# Reading a Minibinder Interface on an Actinomycete HEPN Protein

The target is a HEPN domain-containing protein from Actinomycetes, possibly a single domain of a longer chain.

Target sequence: MVLQVGVRALQKRRDQLRDSAESVDSDDALGDVATVCLLLFYAAECGLKERLLVRQGRRDSAAMEATHDLRKLAKELRLPRVMGARLDRLQSCRMNPPMRGSVALADLHQAWRYGAKLDSADEKEAQEALRALISWCEQD

The binder is a 93-residue minibinder built largely from helices.

Starting design: SDYFKDALKVLEDMEEKYGNEEVVEEVKDILQEYEKSGDPESAKKSLIEFPKKKDKKDKKFIKLLFIRIFLAFDILFSELLEVLLEMYKSSSS

Backbone model:
């Protein structure tokens, strides 16, 4: 009972966030990349948490609600090695001047929320990896 | 944590990127009233009604603001976020 409610709620929110990301991405004037990536980040998080609940059976989702560590969630799911390596490369998304350093995948949602300027190649790879992750979560 | 401070950071970024100072200030006023009152029903009503009086361009801008501001409250099961996502679903056309 509790698992089925949690699974359905996560699936619904994953789909809402993915659809919202596509709506923003299609807007000629206001297709804000940070907003698209932020929506995709949370869609991927919902998808990964949903897959973990299904795999674990009757486990409560409460312990997973606080984590934004997508790589940790993906490792627990035992994603294909190619996908795992892709996520490993995202652990160091570079920031552009005037900021220095890098942002780990677990922190990218904050970077996008506040409009941090990321290296364009690293940001593009992060966006593509998030879309791939969402697609994987949608497969049975 | 201080949700109002986080919202101000979003408003600053969006104003820097897209301008629209008047709308940004109006949203700030709504958030300040919520912060002071602590009344979620009053805030929900204001957030729903505010964009209805705006033209198409401003509605889209407000949609982006609200997504950025409210997505971090409780992303998984927030009733407020669900209402906002549903309310703005048709405005993209």
């Amino acid at each position: 009972m509790v698992l089925q409610v949690g699974v359905r709620a996560l699936q619904k929110r994953r789909d809402q966030l993915r659809d919202s990301a596509e709506s923003v991405d299609s807007d000629d004037a206001l297709g804000d990349v940070a907003t698209v990536c932020l929506l995709l980040f949370y869609a991927a998080e919902c998808g990964l948490k949903e897959r973990l609940l299904v795999r674990q059976g009757r486990r409560d989702s409460a312990a997973m609600e606080a984590t934004h560590d997508l790589r940790k969630l993906a490792k627990e799911l035992r994603l294909p090695r190619v996908m795992g390596a892709r996520l490993d490369r995202l652990q160091s998304c570079r920031m552009n001047p005037p900021m220095r350093g890098s942002v780990a995948l677990a922190d990218l949602h904050q970077a996008w929320r506040y409009g941090a300027k990321l290296d364009s190649a690293d940001e593009k790879e992060a966006q593509e990896a998030l879309r791939a992750l969402i697609s994987w979560c949608e497969q049975d | 944590s201080d949700y109002f401070k986080d919202a101000l950071k979003v408003l600053e970024d969006m104003e820097e990127k897209y301008g629209n100072e008047e709308v940004v200030e109006e949203v700030k006023d709504i958030l300040q009233e919520y912060e002071k009152s602590g009344d979620p029903e009053s805030a929900k009503k204001s957030l729903i009604e505010f964009p209805k009086k705006k033209d198409k361009k401003d509605k889209k801008f407000i949609k982006l603001l609200f997504i950025r501001i409210f997505l971090a409250f409780d992303i998984l099961f927030s009733e407020l976020l669900e209402v906002l996502l549903e309310m703005y679903k048709s405005s993209s056309s």

The target's site is mostly helical. It has a greasy strip (L17, V24, L30, L38, L39, Y42) flanked by charge: K12 and R13 on one side, D27 and D32 on another, and R113 beside Y114. In the starting design, binder helix 1 met Y114 and D32, helix 4 crossed the greasy strip, and E82 on helix 5 faced K12 and R13.

Structures and binding verdicts alike are computed predictions, not measurements, and whether any design really binds is unknown. Edits are written as old residue, position, new residue, and always refer to the binder. Each design was compared with the incumbent, the best so far.

## K17M + E82L

This design replaced two charged residues, K17 on helix 1 and E82 on helix 5. Scoring K17M + E82L suggested far poorer predicted binding to the target, so the starting design remained the incumbent. K17 had formed a salt bridge with target D32, and E82 with target K12 and R13. Neither M nor L carries a charge, so losing those pairings probably hurt. The variant's own pose was too uncertain to read, and the two effects cannot be separated.

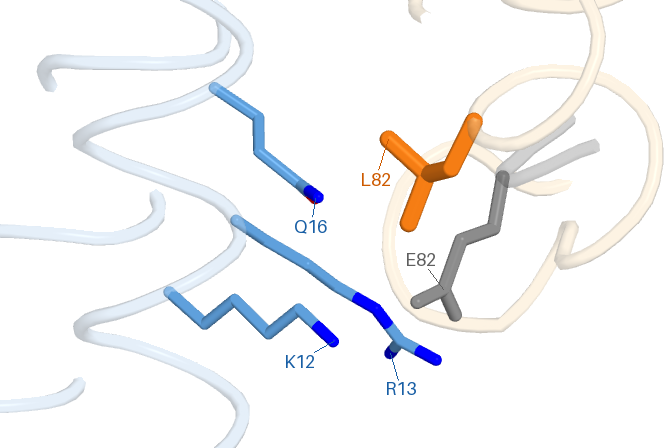
Close-up of E82L, with the old side chain in gray, the new one in orange and target residues K12, R13 and Q16 in blue. The close-ups each come from a single predicted structure, whose polar contacts are dashed; the text counts only contacts that most of the models share.

## R68F + S78W

Here R68 on helix 4 and S78 in a loop both became aromatic. So here's the deal with the R68F + S78W variant: it was predicted to bind the target much worse, and the incumbent stayed. R68 had paired with target D32, rested against T35 and hydrogen-bonded to the backbone of R113. S78 had no steady contact. F cannot replace R's charge, a likely part of the loss, though the model placed this variant too poorly to show what either new ring did.

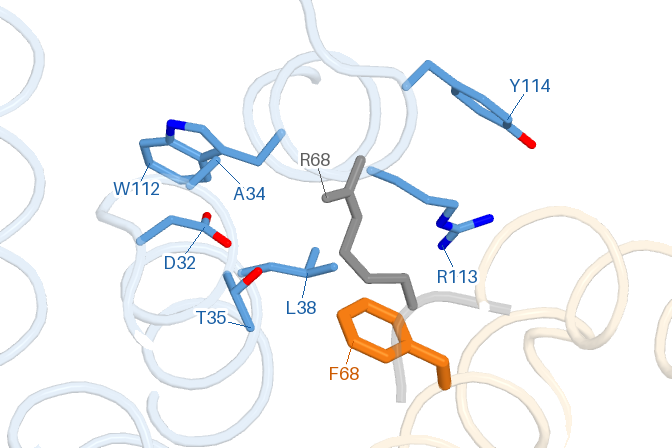
Close-up of R68F, with target residues D32, A34, T35, L38, W112, R113 and Y114.

## S42K

S42 sits on helix 3. The likely effect of S42K was that predicted binding got neither stronger nor weaker, and the incumbent was kept. S42 had no steady contact with the target, and K42 found none either. A position this detached probably offers little to gain from a new charge.

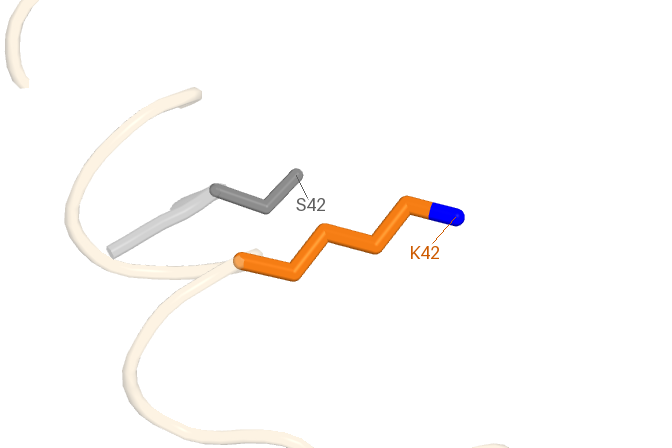
Close-up of S42K, where no target residue is close enough to be drawn.

## S78N

This replacement put a larger polar side chain at loop position 78. Put simply, S78N made this binder stick to the target less tightly, by prediction, and the incumbent held. N78 did gain a hydrogen bond to target R13, where S78 had made no steady contact. Meanwhile binder Y18, on helix 1, lost its packing against target L30. The new bond evidently did not compensate, and the contacts do not fully say why.

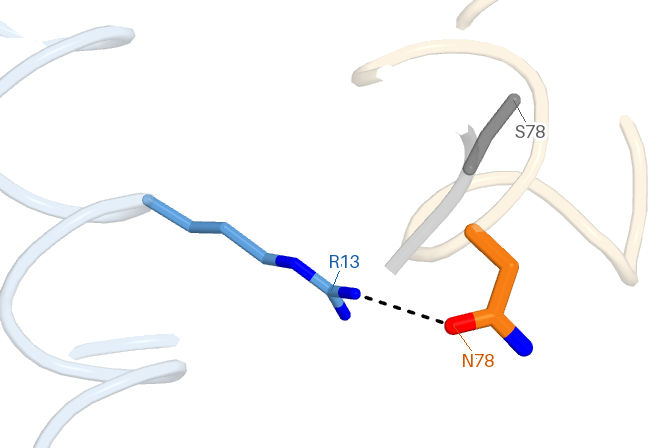
Close-up of S78N beside target residue R13.

## F77L

F77 lies in the loop before helix 5. Annotation for F77L: predicted to be affinity-reducing, so the incumbent was unchanged. F77 had lightly touched target A9, L10 and R13, while L77 only brushed R13. The smaller, non-aromatic side chain probably covered less of the target's surface here.

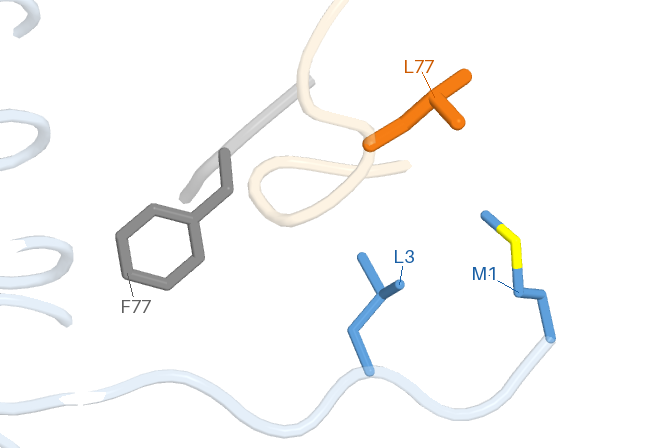
Close-up of F77L, the old binder laid onto the new pose, with target residues M1 and L3.

## A72E + E86N

This design added a charge at loop position 72 and removed one at position 86 on helix 5. Judged against the running best, the A72E + E86N variant's predicted hold on the target was neither firmer nor looser, and the incumbent carried on. A72 had packed against target R113. E72 grazed R113, Y42, H68, H109 and Q110 without settling on any of them, and position 86 only skimmed Q16 before and after. Elsewhere, R68 exchanged packing on T35 for packing on R113, while F73 and L85 gained contacts. These small gains and losses may have cancelled out.

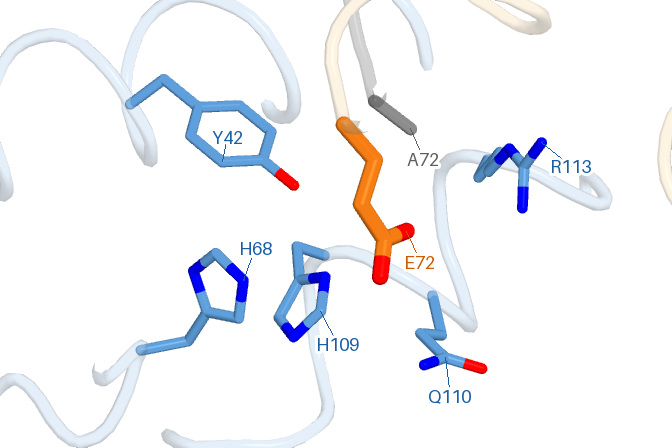
Close-up of A72E, with target residues Y42, H68, H109, Q110 and R113.

## S78F

At loop position 78, S was replaced by a bulky aromatic. Scoring S78F suggested poorer predicted binding to the target, and the incumbent stayed. F78 lay against target R13, a contact S78 had lacked, and K60 gained packing on D27. R68, however, lost its packing on T35. The added contacts do not explain the decline.

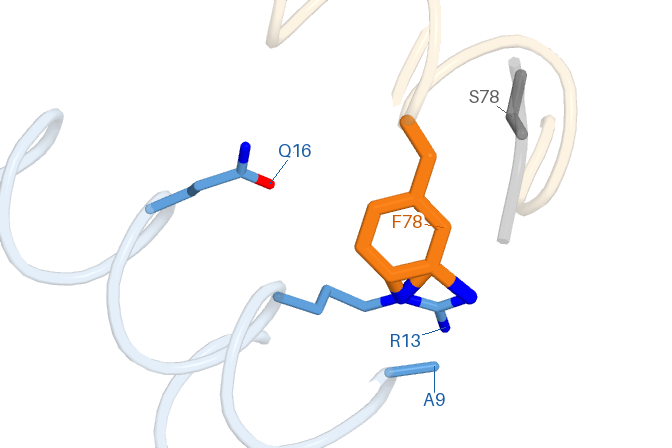
Close-up of S78F, with target residues A9, R13 and Q16.

## L64F + F77Y

L64 on helix 4 became a larger aromatic, and F77 gained a hydroxyl. So here's the deal with the L64F + F77Y variant: it was predicted to bind the target worse, leaving the incumbent in place. L64 had packed among target V24, L30 and T35, and F77 had made light contact with A9, L10 and R13. The larger ring may have fitted poorly in the space L64 occupied, but no trustworthy pose was available to check this, and either replacement could be responsible.

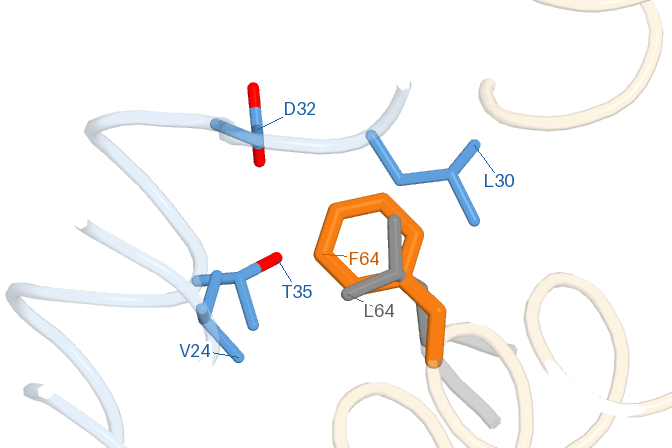
Close-up of L64F, with target residues V24, L30, D32 and T35.

## E82D

This replacement shortened the acid on helix 5 but kept its negative charge. The likely effect of E82D was that predicted binding got stronger, and this design became the new incumbent. E82 had paired with both target K12 and R13, whereas D82 kept only R13. Around it, R68 gained a hydrogen bond to the backbone of W112, and L71 gained one from its own backbone to R113. Keeping the charge probably preserved the key pairing, while the improvement itself may owe more to those neighbours.

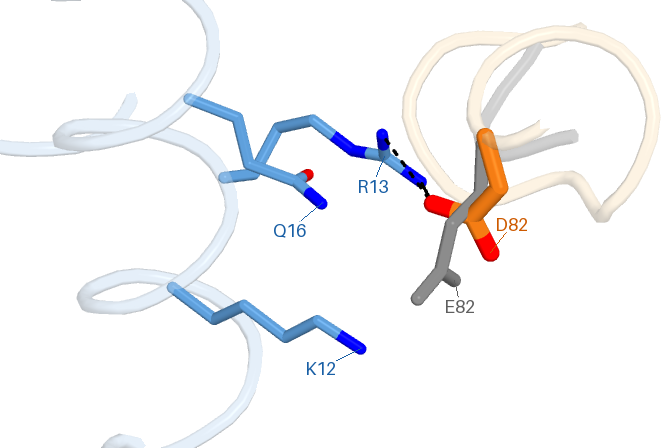
Close-up of E82D, with target residues K12, R13 and Q16.

## E16D + R68E

Working from the E82D incumbent, this design shortened an acid on helix 1 and reversed the charge at R68. Put simply, E16D + R68E made this binder stick to the target far less tightly, by prediction, and the incumbent stayed. E16 had paired with target K117. R68 had paired with target D32 and hydrogen-bonded to the backbones of W112 and R113. An acid at 68 would be expected to repel D32, although the variant's pose was unreliable and E16D may have contributed.

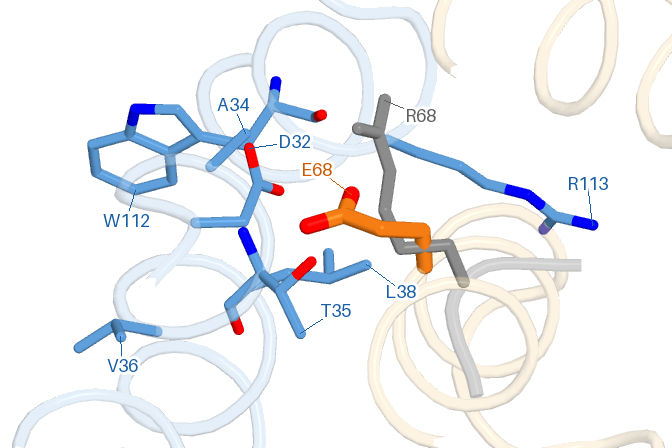
Close-up of R68E, the variant laid onto the earlier design's pose, with target residues D32, A34, T35, V36, L38, W112 and R113.

## L85F

L85 faces the target from helix 5. Annotation for L85F: predicted to be affinity-reducing, so the E82D incumbent was retained. L85 had packed on target Q16 and L17, and F85 kept both while adding R13. But F61 lost L30, Y88 lost V24, and L71 lost its backbone hydrogen bond to R113. The bulkier ring may have gained its contact at the expense of others.

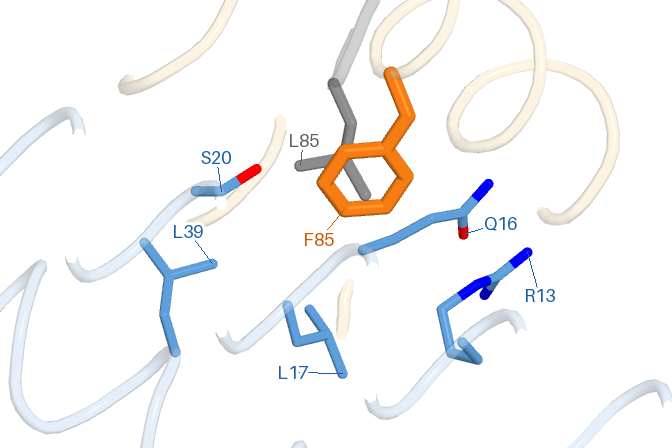
Close-up of L85F, with target residues R13, Q16, L17, S20 and L39.

## F73D

This replacement swapped a loop aromatic for an acid. Judged against the running best, the F73D variant's predicted hold on the target was much looser, and the incumbent survived. F73 had packed on target E45, A66 and H68. D73 made hydrogen bonds to H68, H109 and Q110 instead, the first through its backbone. Hydrogen bonds from R68, L71 and L76 disappeared. Placing an acid near target E45 was probably unfavorable.

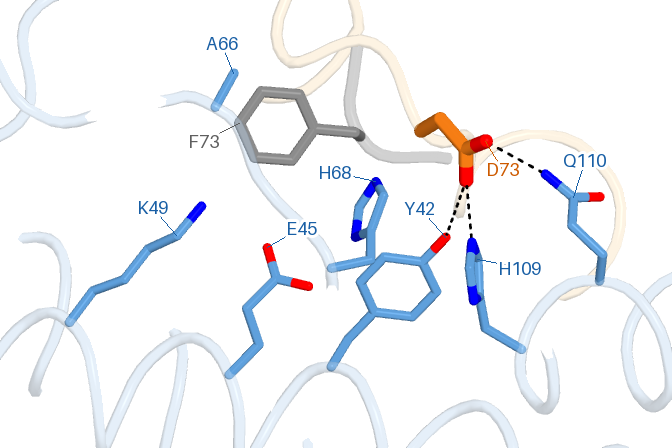
Close-up of F73D, with target residues Y42, E45, K49, A66, H68, H109 and Q110.

## K9I

K9, on helix 1, became a greasy, uncharged residue. Scoring K9I suggested better predicted binding to the target, and the design became the incumbent, now carrying E82D and K9I. Both K9 and I9 packed on target Y114, so the contact list barely changed. A nonpolar side chain probably suits that aromatic surface better than a charged one.

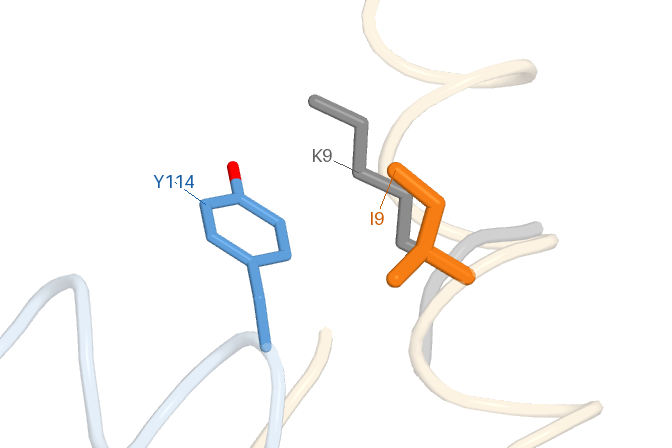
Close-up of K9I against target residue Y114.

## K57F + K60Y

Two lysines on helix 4 became aromatics. So here's the deal with the K57F + K60Y variant: it was predicted to bind the target better, and both replacements joined the incumbent. K57 had only touched target L30, while F57 packed on A29 and L30. K60 gave up its salt bridge with D27, and Y60 packed on D27 and L30 instead. Elsewhere, D13 paired with K117, and the backbones of K89 and S91 bonded to S23 and D27. Added aromatic surface near L30 probably outweighed the lost salt bridge, but the pair's contributions were not separated.

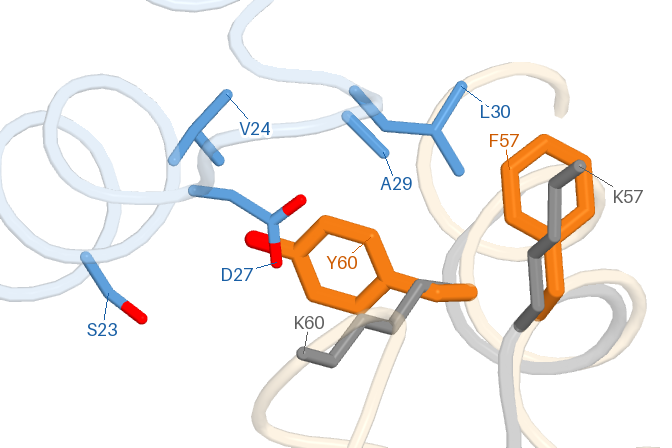
Close-up of K57F and K60Y, with target residues S23, V24, D27, A29 and L30.

## Y60Q + F73D

This design made the new Y60 polar and again put an acid at 73. The likely effect of Y60Q + F73D was that predicted binding got weaker, so the incumbent stayed. Q60 still packed on target D27 and L30. F73 had brushed Y42, E45, K49 and H68, but D73 reached nothing steadily. D13 also lost its salt bridge with K117. Losing the aromatic at 73 is a plausible cause, though this pair cannot isolate it.

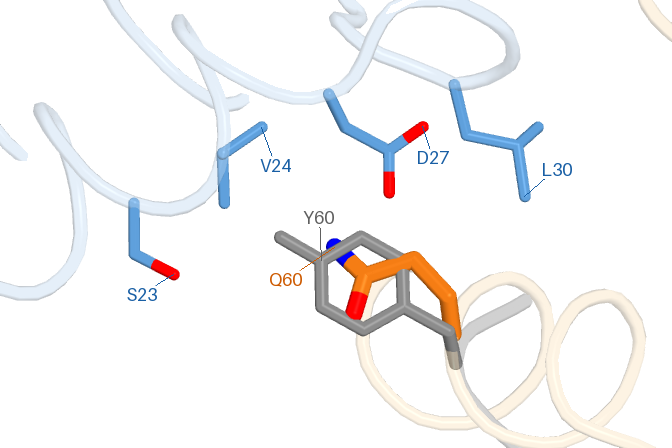
Close-up of Y60Q, with target residues S23, V24, D27 and L30.

## L47V + L85F

L47 on helix 3 was trimmed, and L85 was enlarged. Put simply, L47V + L85F made this binder stick to the target far less tightly, by prediction, and the incumbent remained. Position 47 touched nothing before or after. F85 kept Q16 and L17 and added R13 and S20, yet V10 lost Y114, D13 lost K117 and F57 lost A29. More contact at 85 again came with losses elsewhere, possibly because of the ring's bulk.

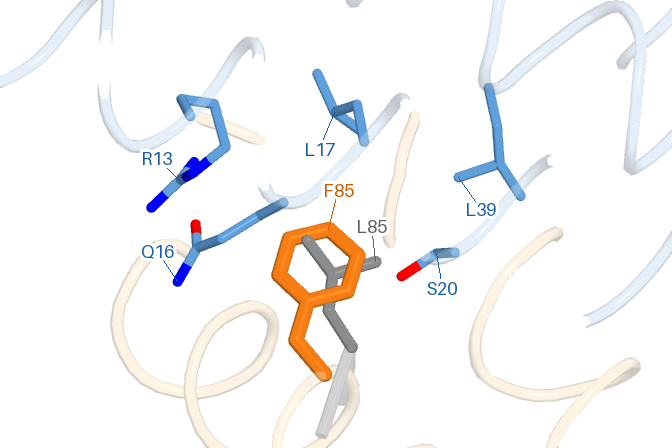
Close-up of L85F in the L47V + L85F design, with target residues R13, Q16, L17, S20 and L39.

## Y88R

This replacement exchanged an aromatic for a positive charge in the loop after helix 5. Annotation for Y88R: predicted to be strongly affinity-reducing, and the incumbent was kept. Neither Y88 nor R88 made a steady target contact. D6 gained a salt bridge with R113, but V10 lost Y114, D13 lost K117, and R68 lost its bond to the W112 backbone. Nothing at position 88 itself explains the size of the drop.

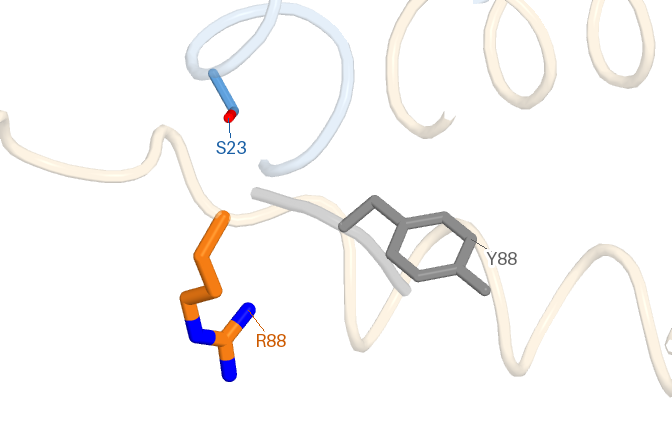
Close-up of Y88R, the old binder laid onto the new pose, with target residue S23.

## F73D alone

Here the acid at 73 was tested without Y60Q. Judged against the running best, the F73D variant's predicted hold on the target was much looser, and the incumbent stayed. F73's light contacts with Y42, E45, K49 and H68 vanished, and D73 made no steady ones. D13 lost K117, F57 lost A29, and L76 lost its backbone bond to R13. A small charged group probably cannot replace the aromatic's surface here.

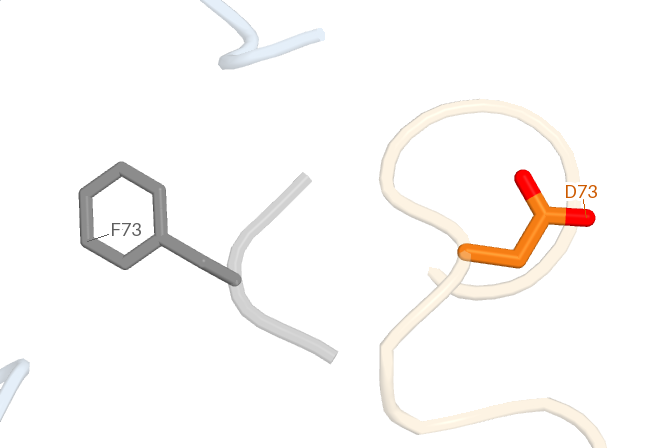
Close-up of F73D, the old binder laid onto the new pose, where no target residue is close enough to be drawn.

## L85F alone

This design enlarged L85 without the change at 47. Scoring L85F suggested far poorer predicted binding to the target, and the incumbent was not replaced. F85 held Q16 and L17 and added S20, while D13 lost K117, F57 lost A29 and R68 lost T35. As before, the larger ring may have disturbed a fit that L85 satisfied.

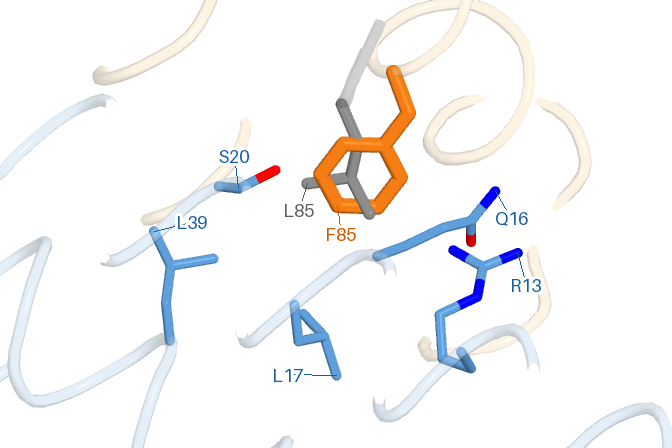
Close-up of L85F, with target residues R13, Q16, L17, S20 and L39.

## The final design

The overall best was the incumbent carrying K9I, K57F, K60Y and E82D. It was predicted to bind far more strongly than the starting design, with a confidently modelled interface.

Final design: SDYFKDALIVLEDMEEKYGNEEVVEEVKDILQEYEKSGDPESAKKSLIEFPKKKDKFDKYFIKLLFIRIFLAFDILFSELLDVLLEMYKSSSS

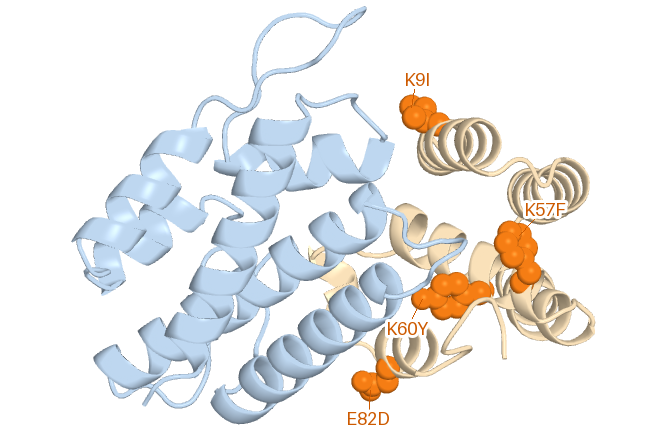
The whole final complex, with the target in pale blue, the binder in pale orange and the side chains that differ from the start as orange spheres.

## What this target wants from a binder

The predictions favor greasy or aromatic side chains over the target's nonpolar surfaces. I9 and V10 suit Y114. F57, Y60, F61 and L64 gather around L30, while I67 and L71 cover L39 and its neighbours. Replacing lysines at 9, and at 57 and 60 together, was predicted to help.

Charge matters where it has a partner. K17 and R68 face target D32, and D82 faces R13. Every replacement that removed or reversed one of these charges was predicted to be much worse, but always alongside a second edit, so each position's share is uncertain. At 82, the shorter acid was favored over the longer one.

Size needs restraint. L85 should stay L: F was predicted to be worse on two different backgrounds, despite extra contacts. S78 is best left small, since N and F each lowered predicted binding and W did so alongside R68F. F77 is best kept, as L was worse alone and Y was worse with L64F.

Avoid an acid at 73, which was predicted to be much worse in both solo tests, and avoid R at 88, although the contacts do not explain why. Positions 42 and 47 touch nothing and offer little evident leverage. Above all, a new contact is not a gain in itself: several designs added one and were still predicted to bind less well.